Q: Which surface of the target does the nanobody cover? The target is a putative pterin-4-alpha-carbinolamine dehydratase from bacteria, and the sequence may be one domain of it.
Target sequence: MTTADELRARHCTPQTQALPEARVAALLALLDGWQREGKAIVRTFSFPYYAATLGFVNRIAPMIHEQDHHPELTVTYNRCTVRYWTHSVDGGQGGLSENDFICAARIDALYREAL
Starting nanobody: QVQLVESGGGLVQAGGSLRLSCTASGYTSGFPIMAWYRQAPGKERELVAAIDFRGIAAYADSVKGRFTISRDNTKNTVSLQMDSLKPEDTAVYYCNANTGDMVGSGGEEFWGQGTQVTVSS

Folding the sequences together gives this model.
């Protein structure tokens, strides 16, 4: 079982402390296509046309709702950018928690299933 | 109780190489993640490289292709091979180890005392 499989099996829970930088780097190394951007991780998913792009948004929405951990989504004709961070960690300064990586791994799996 | 001891720092000319080593003691379980950080005068500490217990490594962009992190789980040792050194690599290098599971639940960070690396022009 890979670390990505372990992430997908976990559920988001309330988080108060940001992950150490070494942990963030190690988790990012296991996720394909996600990048660090400030206090967030980001991935852009590409599609052939707008209906497919919106289809992806609709496909991930139930997981986002179930986990109660919401990304910023930016949708264009053929791209959806998913940005995750956890605002509640470090006294509200924000950062990355395990929730961000759990949801990133789940979105990657949903993307692969739609291909 | 957990102790991390670095070695291998020193003075080297630009273009040269150094190998840092760090040995952990006082912890009987393996560390899921070990890492090297560095801090130059007047700058914040930054991650240089991290490696998980399976040997999967991640690197800061500034050192990719020049530095190699490795670990020996039987000795609880992490090493950093630093090649093609630049004056900008001058810093105190700190060994770091993380406990807990791979996702970070129940984890704690431990730090070494640091070893100076100085790269002259």

A: It covers a mostly helical face, rich in alanine and leucine, with charged residues scattered through it and short loops at its edge. The nanobody's framework and CDR1 meet target Glu21, Ala22, Arg23 and Ala26, CDR2 reaches Ala25, Leu30 and Thr3, and CDR3 lies near Arg10, Arg23 and Glu98. Structures and outcomes alike are computed, not measured: each effect is read from a predicted complex and a score of its interface. Whether any design really binds is unknown. Residues are numbered sequentially along each chain, and every mutation is in the nanobody.

Q: The first candidate combines p.Asn98Glu and p.Glu109Ala, both in CDR3. Asn98 lies lightly against target Pro20, Ala22 and Arg23, while Glu109 rests on Pro20. What happens?

A: This is a far poorer predicted binder than the starting design, which remains the current lead. The model no longer places the nanobody with confidence, so no new contacts can be read. An acid near Arg23 might look favorable on charge, so the contacts don't explain the loss, and the two mutations can't be separated.

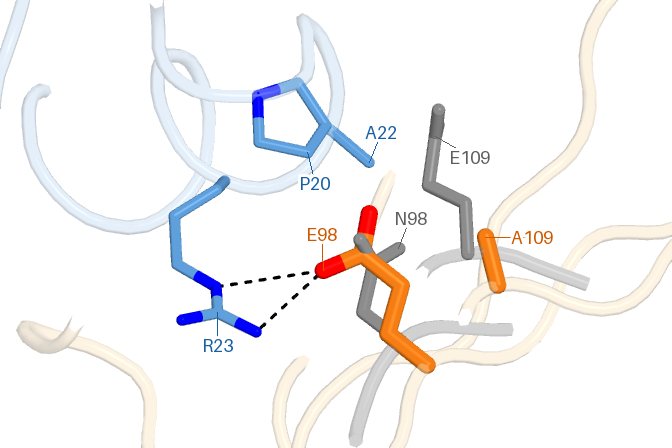
p.Asn98Glu and p.Glu109Ala near target Pro20, Ala22 and Arg23, with the old side chains gray, the new ones orange and the target blue. Only one of the repeated predictions is pictured each time, with dashes for its possible hydrogen bonds; the text goes by what most predictions agree on, which may be fewer bonds.

Q: Next, p.Pro32Ile alone, in CDR1. Pro32 makes only slight contact with target Arg23. Does isoleucine fit there?

A: It is predicted to bind worse, and the current lead stands. Ile32 finds no lasting contact with the target. Elsewhere, Asp101 loses its salt bridge with target Arg10, and Met102 comes away from Thr3. Both residues at 32 are nonpolar, so polarity doesn't account for the change; the visible damage is in CDR3.

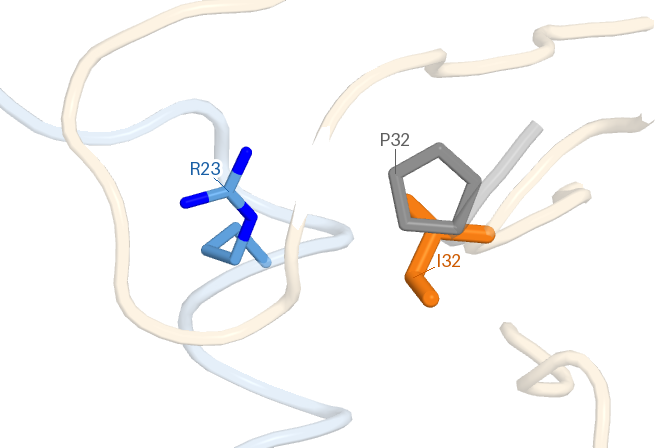
p.Pro32Ile beside target Arg23.

Q: Another candidate pairs p.Ile33Glu in CDR1 with p.Met102Asp in CDR3. Ile33 nestles against target Ala22, Arg23 and Ala26. Met102 touches Thr3, and its backbone hydrogen-bonds to Arg23. What do two acids do here?

A: The modelled interface deteriorates badly, leaving the current lead in place. The nanobody's position becomes uncertain, so neither acid has a dependable contact. A likely reason is that charged side chains replace nonpolar ones on a largely nonpolar patch, though the pair doesn't show which matters more.

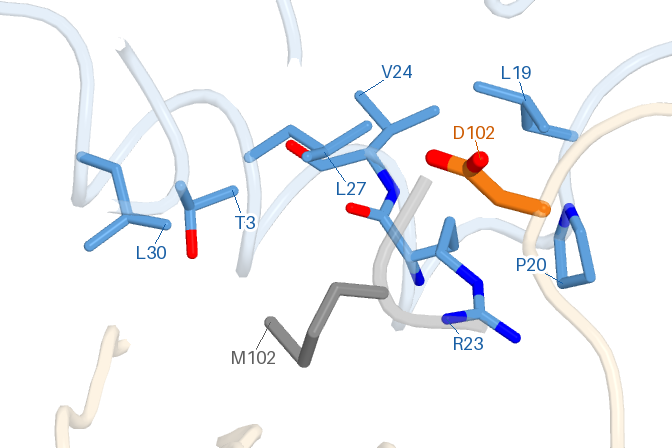
p.Met102Asp, laid onto the earlier design's pose, near target Thr3, Leu19, Pro20, Arg23, Val24, Leu27 and Leu30.

Q: Back to position 32, now with p.Pro32Lys. The proline of the current lead still has just its light touch on target Arg23. Can lysine do more?

A: It scores far below the current lead, which is kept. No reliable placement emerges, so Lys32 can't be assigned a contact. Lysine brings a positive charge close to the positive Arg23, and repulsion between them is a plausible cause.

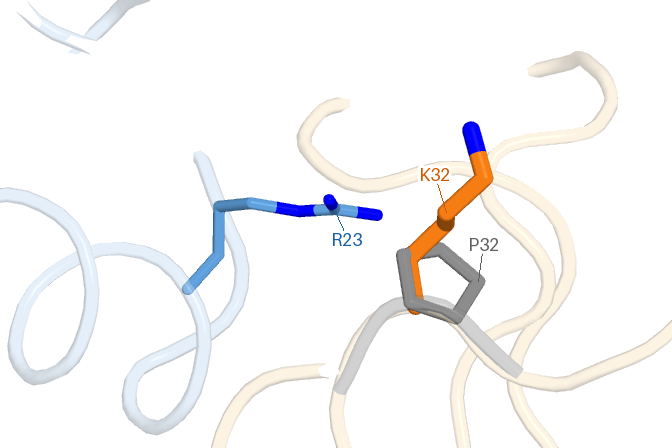
p.Pro32Lys, laid onto the earlier design's pose, beside target Arg23.

Q: What about p.Val103Asp in CDR3? Val103 sits against target Leu7, Arg10 and Glu98.

A: A large predicted loss; valine stays. The model gives no trustworthy arrangement for Asp103. Arg10 could welcome an acid, but Leu7 offers it nothing polar and Glu98 carries the same negative charge, which probably outweighs that benefit.

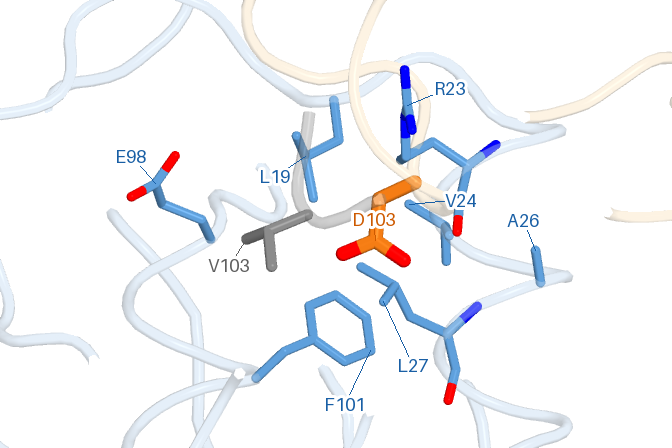
p.Val103Asp, laid onto the earlier design's pose, near target Leu19, Arg23, Val24, Ala26, Leu27, Glu98 and Phe101.

Q: The next candidate carries p.Asp101Tyr, also in CDR3. Asp101 forms a salt bridge with target Arg10, and its backbone hydrogen-bonds to Arg23. How does tyrosine fare?

A: Far worse, by prediction, so Asp101 remains in the current lead. The complex loses its well-defined pose, and no contact for Tyr101 can be trusted. The inference is modest: an uncharged aromatic side chain seems ill suited to this spot.

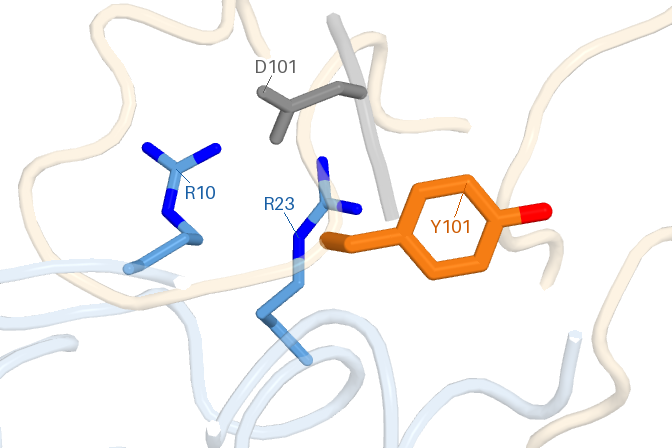
p.Asp101Tyr, laid onto the earlier design's pose, near target Arg10 and Arg23.

Q: In CDR2, p.Arg54Pro replaces an arginine that hydrogen-bonds to target Thr3. What follows?

A: A predicted loss, plain but not drastic, and the current lead is unchanged. Pro54 has no stable contact with the target. Met102 gains Leu30, but Ile56 lets go of that same leucine and Ser105 loses its hydrogen bond to Glu98. Proline's side chain can't form hydrogen bonds, which probably contributes.

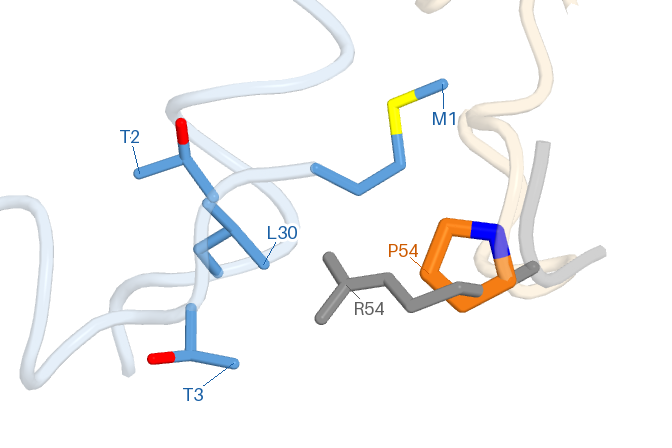
p.Arg54Pro near target Met1, Thr2, Thr3 and Leu30.

Q: Now two leucines together: p.Ala50Leu in CDR2 and p.Asp101Leu in CDR3. Ala50 lies against target Ala22; Asp101 has its salt bridge with Arg10 and backbone hydrogen bond to Arg23. Is more nonpolar surface useful?

A: Not by this prediction: the candidate is a much poorer predicted binder, and neither leucine is kept. The pose is too uncertain to assign either one a contact. Leucine may be too large for the space beside Ala22, but the lost charge at 101 could matter as much.

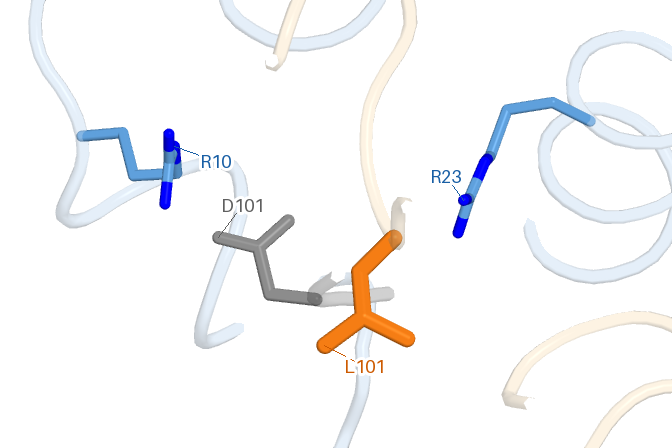
p.Asp101Leu, laid onto the earlier design's pose, near target Arg10 and Arg23.

Q: Two conservative CDR2 changes come next, p.Asp52Glu with p.Arg54Lys. Asp52 just grazes target Leu30, and Arg54 hydrogen-bonds to Thr3. Do such small changes register?

A: They do: the modelled interface improves, and both mutations carry forward in a new current lead. Glu52 now rests against Leu30, and the Lys54 side chain hydrogen-bonds to the backbone of target Met1. Ile56 also gains Ala29, while Tyr37 gives up Glu21. Glutamate's extra length may help it reach Leu30, but the pair shares the credit.

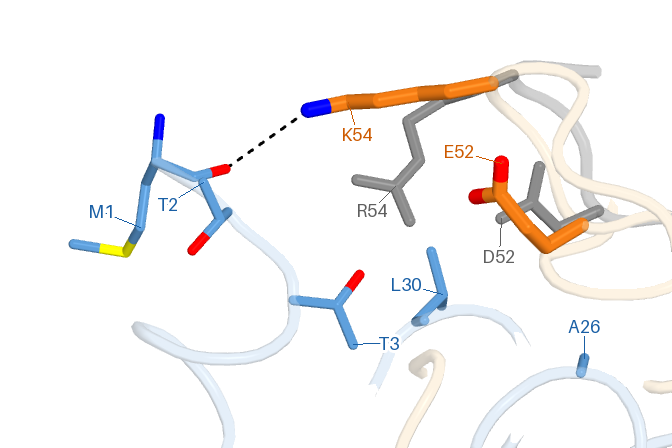
p.Arg54Lys and p.Asp52Glu near target Met1, Thr2, Thr3, Ala26 and Leu30.

Q: On this new lead, p.Ile33Arg tests CDR1 again. Ile33 is still set against target Ala22, Arg23 and Ala26. Can arginine take its place?

A: It is predicted to bind far worse, so isoleucine stays. Arg33 has no dependable position. Its charge is a poor match for the two alanines and probably repels Arg23.

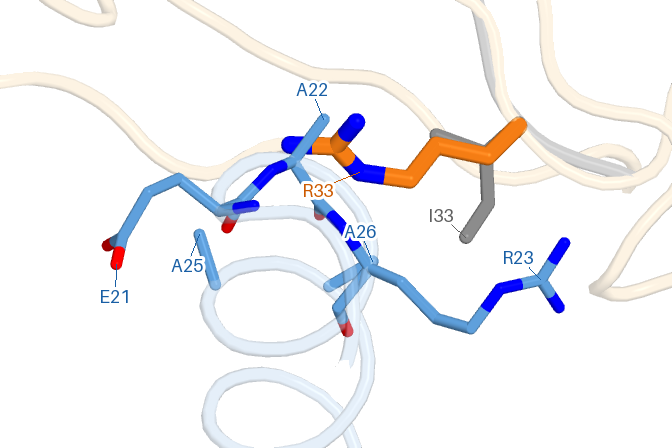
p.Ile33Arg, laid onto the earlier design's pose, near target Glu21, Ala22, Arg23, Ala25 and Ala26.

Q: Then p.Ser105Tyr in CDR3. In the current lead, Ser105 hydrogen-bonds to target Gln15 and Glu98, and its backbone also bonds to Glu98. What does the larger residue do?

A: It scores well below the current lead, which doesn't change. Tyr105 only brushes Arg10 and Glu98. Lys54 gains Met1 and Met102 gains Thr2 and Leu7, yet Glu52 and Ile56 both lose Leu30, and Val103 loses Leu7. Tyrosine's bulk may be what disturbs these neighbors.

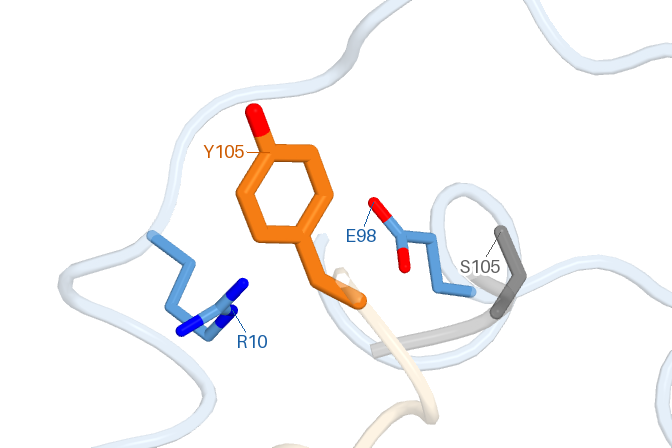
p.Ser105Tyr near target Arg10 and Glu98, with the old binder laid onto the new pose.

Q: Consider p.Glu52Val in CDR2 together with p.Thr99Asp in CDR3. Glu52 lies along target Leu30, and the Thr99 backbone hydrogen-bonds to Arg23. Would valine suit Leu30 better?

A: The prediction says no, with a large loss for the pair; the current lead keeps Glu52 and Thr99. Val52 only skims Ala26, and Asp99 holds no lasting contact. Valine is shorter than glutamate and may not reach Leu30, though Asp99 could be equally responsible.

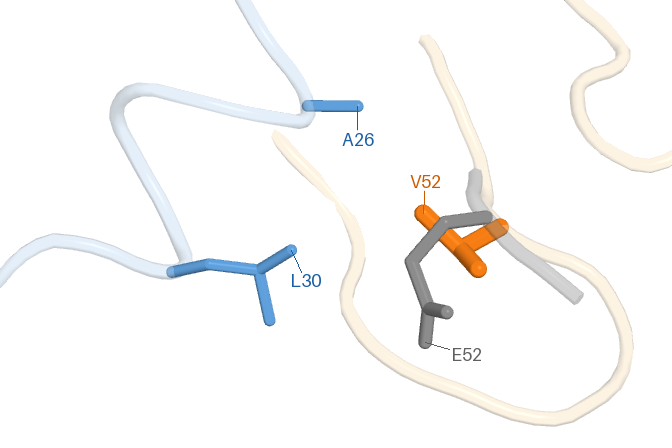
p.Glu52Val near target Ala26 and Leu30.

Q: Another pair is p.Ala50Arg in CDR2 and p.Gly104Asp in CDR3. Ala50 sits on target Ala22, while Gly104 is in slight contact with Arg23 and Glu98. What becomes of them?

A: The modelled interface deteriorates severely, and both mutations are dropped. With the pose lost, no contact is dependable for either residue. Arginine is much larger than alanine and may not fit against Ala22, but the part played by Asp104 can't be isolated.

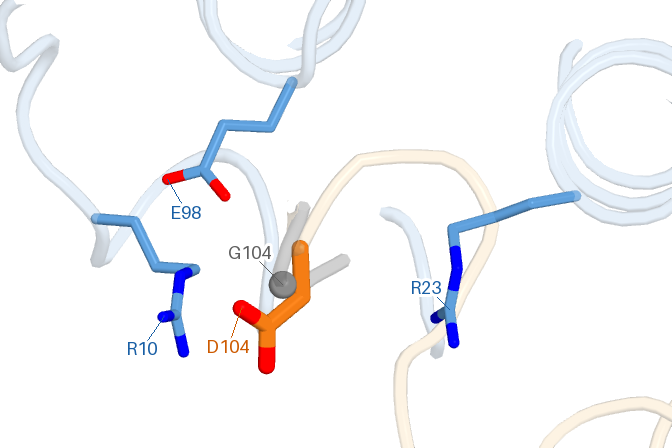
p.Gly104Asp, laid onto the earlier design's pose, near target Arg10, Arg23 and Glu98.

Q: Position 105 returns with p.Ser105Val. The serine has its hydrogen bonds to target Gln15 and Glu98, including one from its backbone to Glu98. Does a mid-sized nonpolar residue work?

A: This candidate is a poorer predicted binder, and serine is retained. Val105 makes only faint contact with Glu98. Met102 picks up Glu6 and Leu7 but leaves Leu27, Val103 gains Glu98, and Glu52 and Ile56 lose Leu30. Valine's side chain can't replace serine's hydrogen bonds, a likely part of the loss.

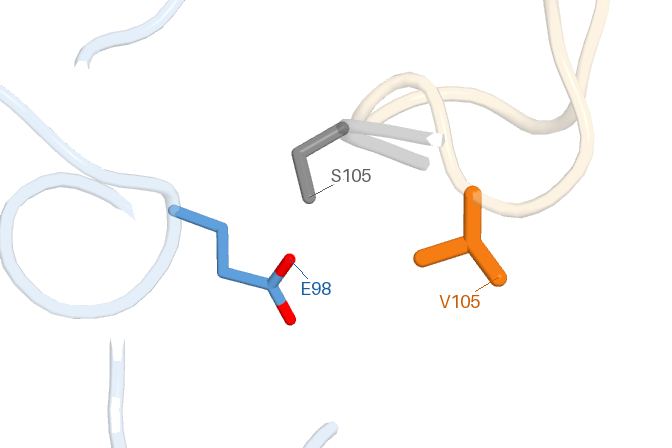
p.Ser105Val near target Glu98, with the old binder laid onto the new pose.

Q: Next is p.Asp101Arg, a reversal of charge. In the current lead, Asp101 has a salt bridge with target Arg10 and a backbone hydrogen bond to Arg23. What happens when both are put at risk?

A: The candidate is predicted to bind better and becomes the current lead, now with Glu52, Lys54 and Arg101. Arg101 sits near Arg10 with the same charge, normally unfavorable. Tyr37 gains Glu21, and the Gly104 backbone gains a hydrogen bond to Glu98. Against that, Thr99 and Met102 lose their backbone bonds to Arg23, and Ser105 loses Gln15. The contacts don't clearly explain the gain.

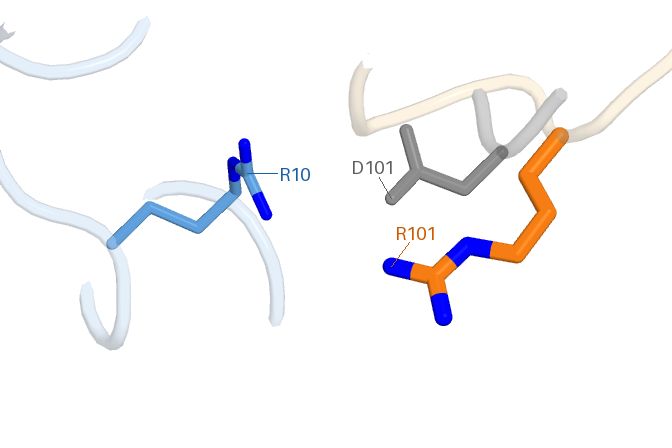
p.Asp101Arg near target Arg10.

Q: On that lead, p.Val103Pro and p.Glu109Leu arrive together in CDR3. Val103 touches target Glu6, Leu7 and Arg10; Glu109 rests on Pro20. Is either swap tolerated?

A: Together they bring a large predicted loss, and the current lead stays as it was. The model settles on no clear placement for Pro103 or Leu109. Proline is nonpolar like valine, so polarity at 103 isn't an adequate explanation, and the pair leaves the cause open.

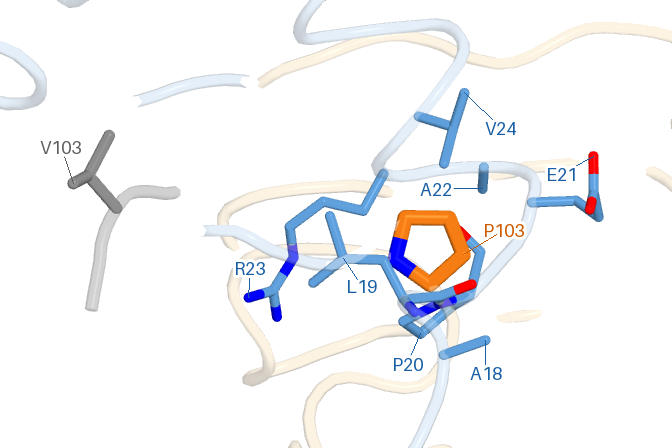
p.Val103Pro, laid onto the earlier design's pose, near target Ala18, Leu19, Pro20, Glu21, Ala22, Arg23 and Val24.

Q: Now p.Arg101Tyr, which removes the like charge beside target Arg10. Does that relieve the interface?

A: Apparently not: it scores far below the current lead, so Arg101 stays. Tyr101 has no reliable pose from which to read contacts. As when tyrosine replaced aspartate, a neutral aromatic side chain appears to suit this position poorly.

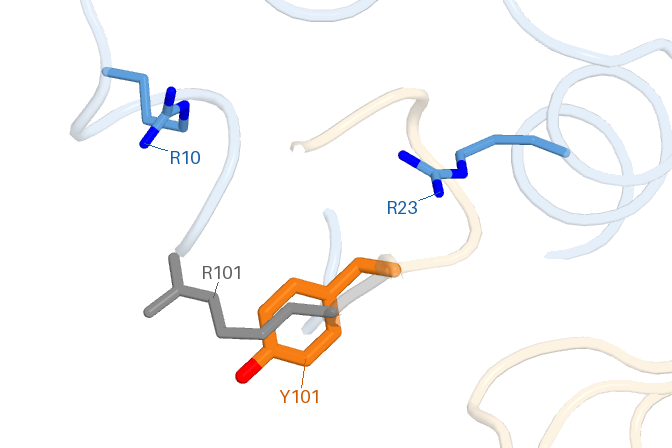
p.Arg101Tyr, laid onto the earlier design's pose, near target Arg10 and Arg23.

Q: What of p.Ser105Gly? In this lead, Ser105 has only marginal contact with target Arg10 and Glu98.

A: The prediction is essentially level, and the current lead keeps its serine. Gly105 makes no steady contact, while Asn98 gains a hydrogen bond to Arg23. The serine side chain was doing little here, so removing it probably costs little.

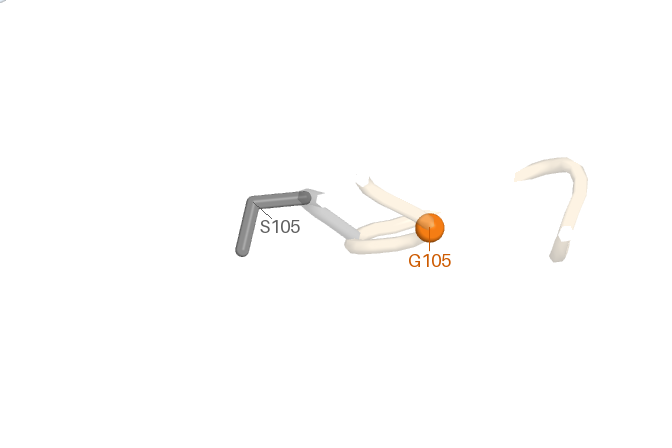
p.Ser105Gly, where no target residue is close enough to be drawn.

Q: Another CDR3 pair is p.Val103Phe with p.Gly104Ser. Val103 contacts target Glu6, Leu7 and Arg10, and the Gly104 backbone hydrogen-bonds to Glu98. Does a larger nonpolar residue help?

A: The pair is a far poorer predicted binder, and neither mutation is adopted. Phe103 touches Leu7, Arg10, Leu27 and Glu98, and the Ser104 backbone bonds to Arg23 instead of Glu98. Those contacts look ample, so they don't explain the loss. Phenylalanine's size may be a problem, but Ser104 is not excluded.

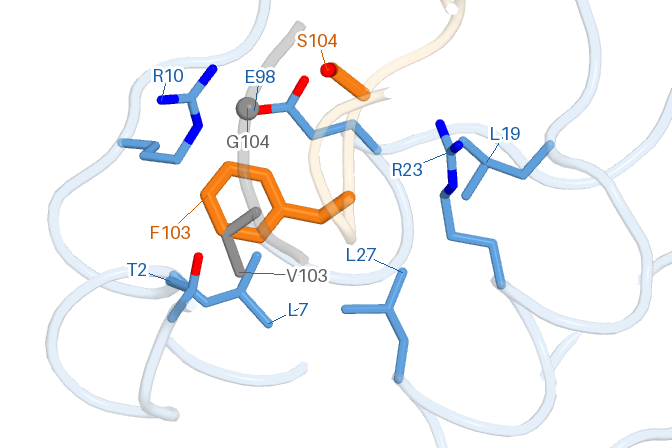
p.Val103Phe and p.Gly104Ser near target Thr2, Leu7, Arg10, Leu19, Arg23, Leu27 and Glu98.

Q: Which design is best overall?

A: The best is the lead carrying p.Asp52Glu, p.Arg54Lys and p.Asp101Arg, which scores far above the starting design and has a confidently predicted interface.
Final nanobody: QVQLVESGGGLVQAGGSLRLSCTASGYTSGFPIMAWYRQAPGKERELVAAIEFKGIAAYADSVKGRFTISRDNTKNTVSLQMDSLKPEDTAVYYCNANTGRMVGSGGEEFWGQGTQVTVSS

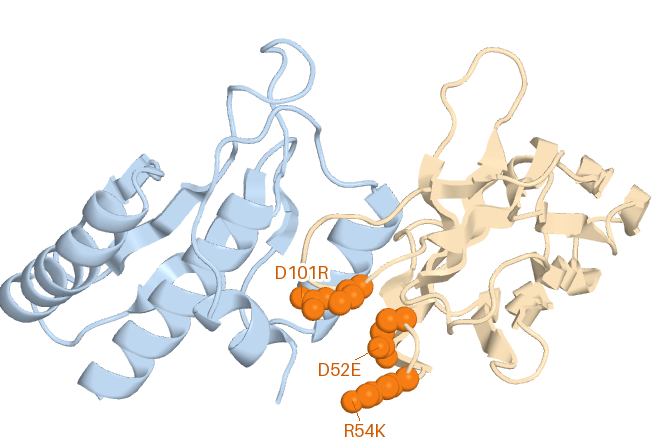
The whole final complex, with the target pale blue, the nanobody pale orange and the side chains that differ from the start shown as orange spheres.

Q: What, then, does this target want from a binder?

A: The predictions favor a close, mostly nonpolar fit on the alanine-rich helix. Ile33, Tyr37, Leu47, Ala50 and Ala58 cover target Glu21 to Ala26, and Ile56 meets Ala29 and Leu30. Position 33 should stay nonpolar: arginine alone fails there, and glutamate fails in a pair. Position 50 probably needs a small residue, though both larger ones were tried only in pairs. Proline remains the best choice seen at 32, with lysine worse than isoleucine.

In CDR2, Glu52 against Leu30 and Lys54 are favored together, without separate credit; proline at 54 is disfavored. In CDR3, valine suits 103 near Leu7 and Arg10. Aspartate is clearly disfavored there, while proline and phenylalanine fail only in company. Position 101 accepts either charge, with arginine preferred, and tyrosine is best avoided. Position 105 favors serine or glycine over valine and, above all, tyrosine. Met102, Gly104 and Glu109 also line the interface, but they were changed only in pairs, so their individual needs remain open.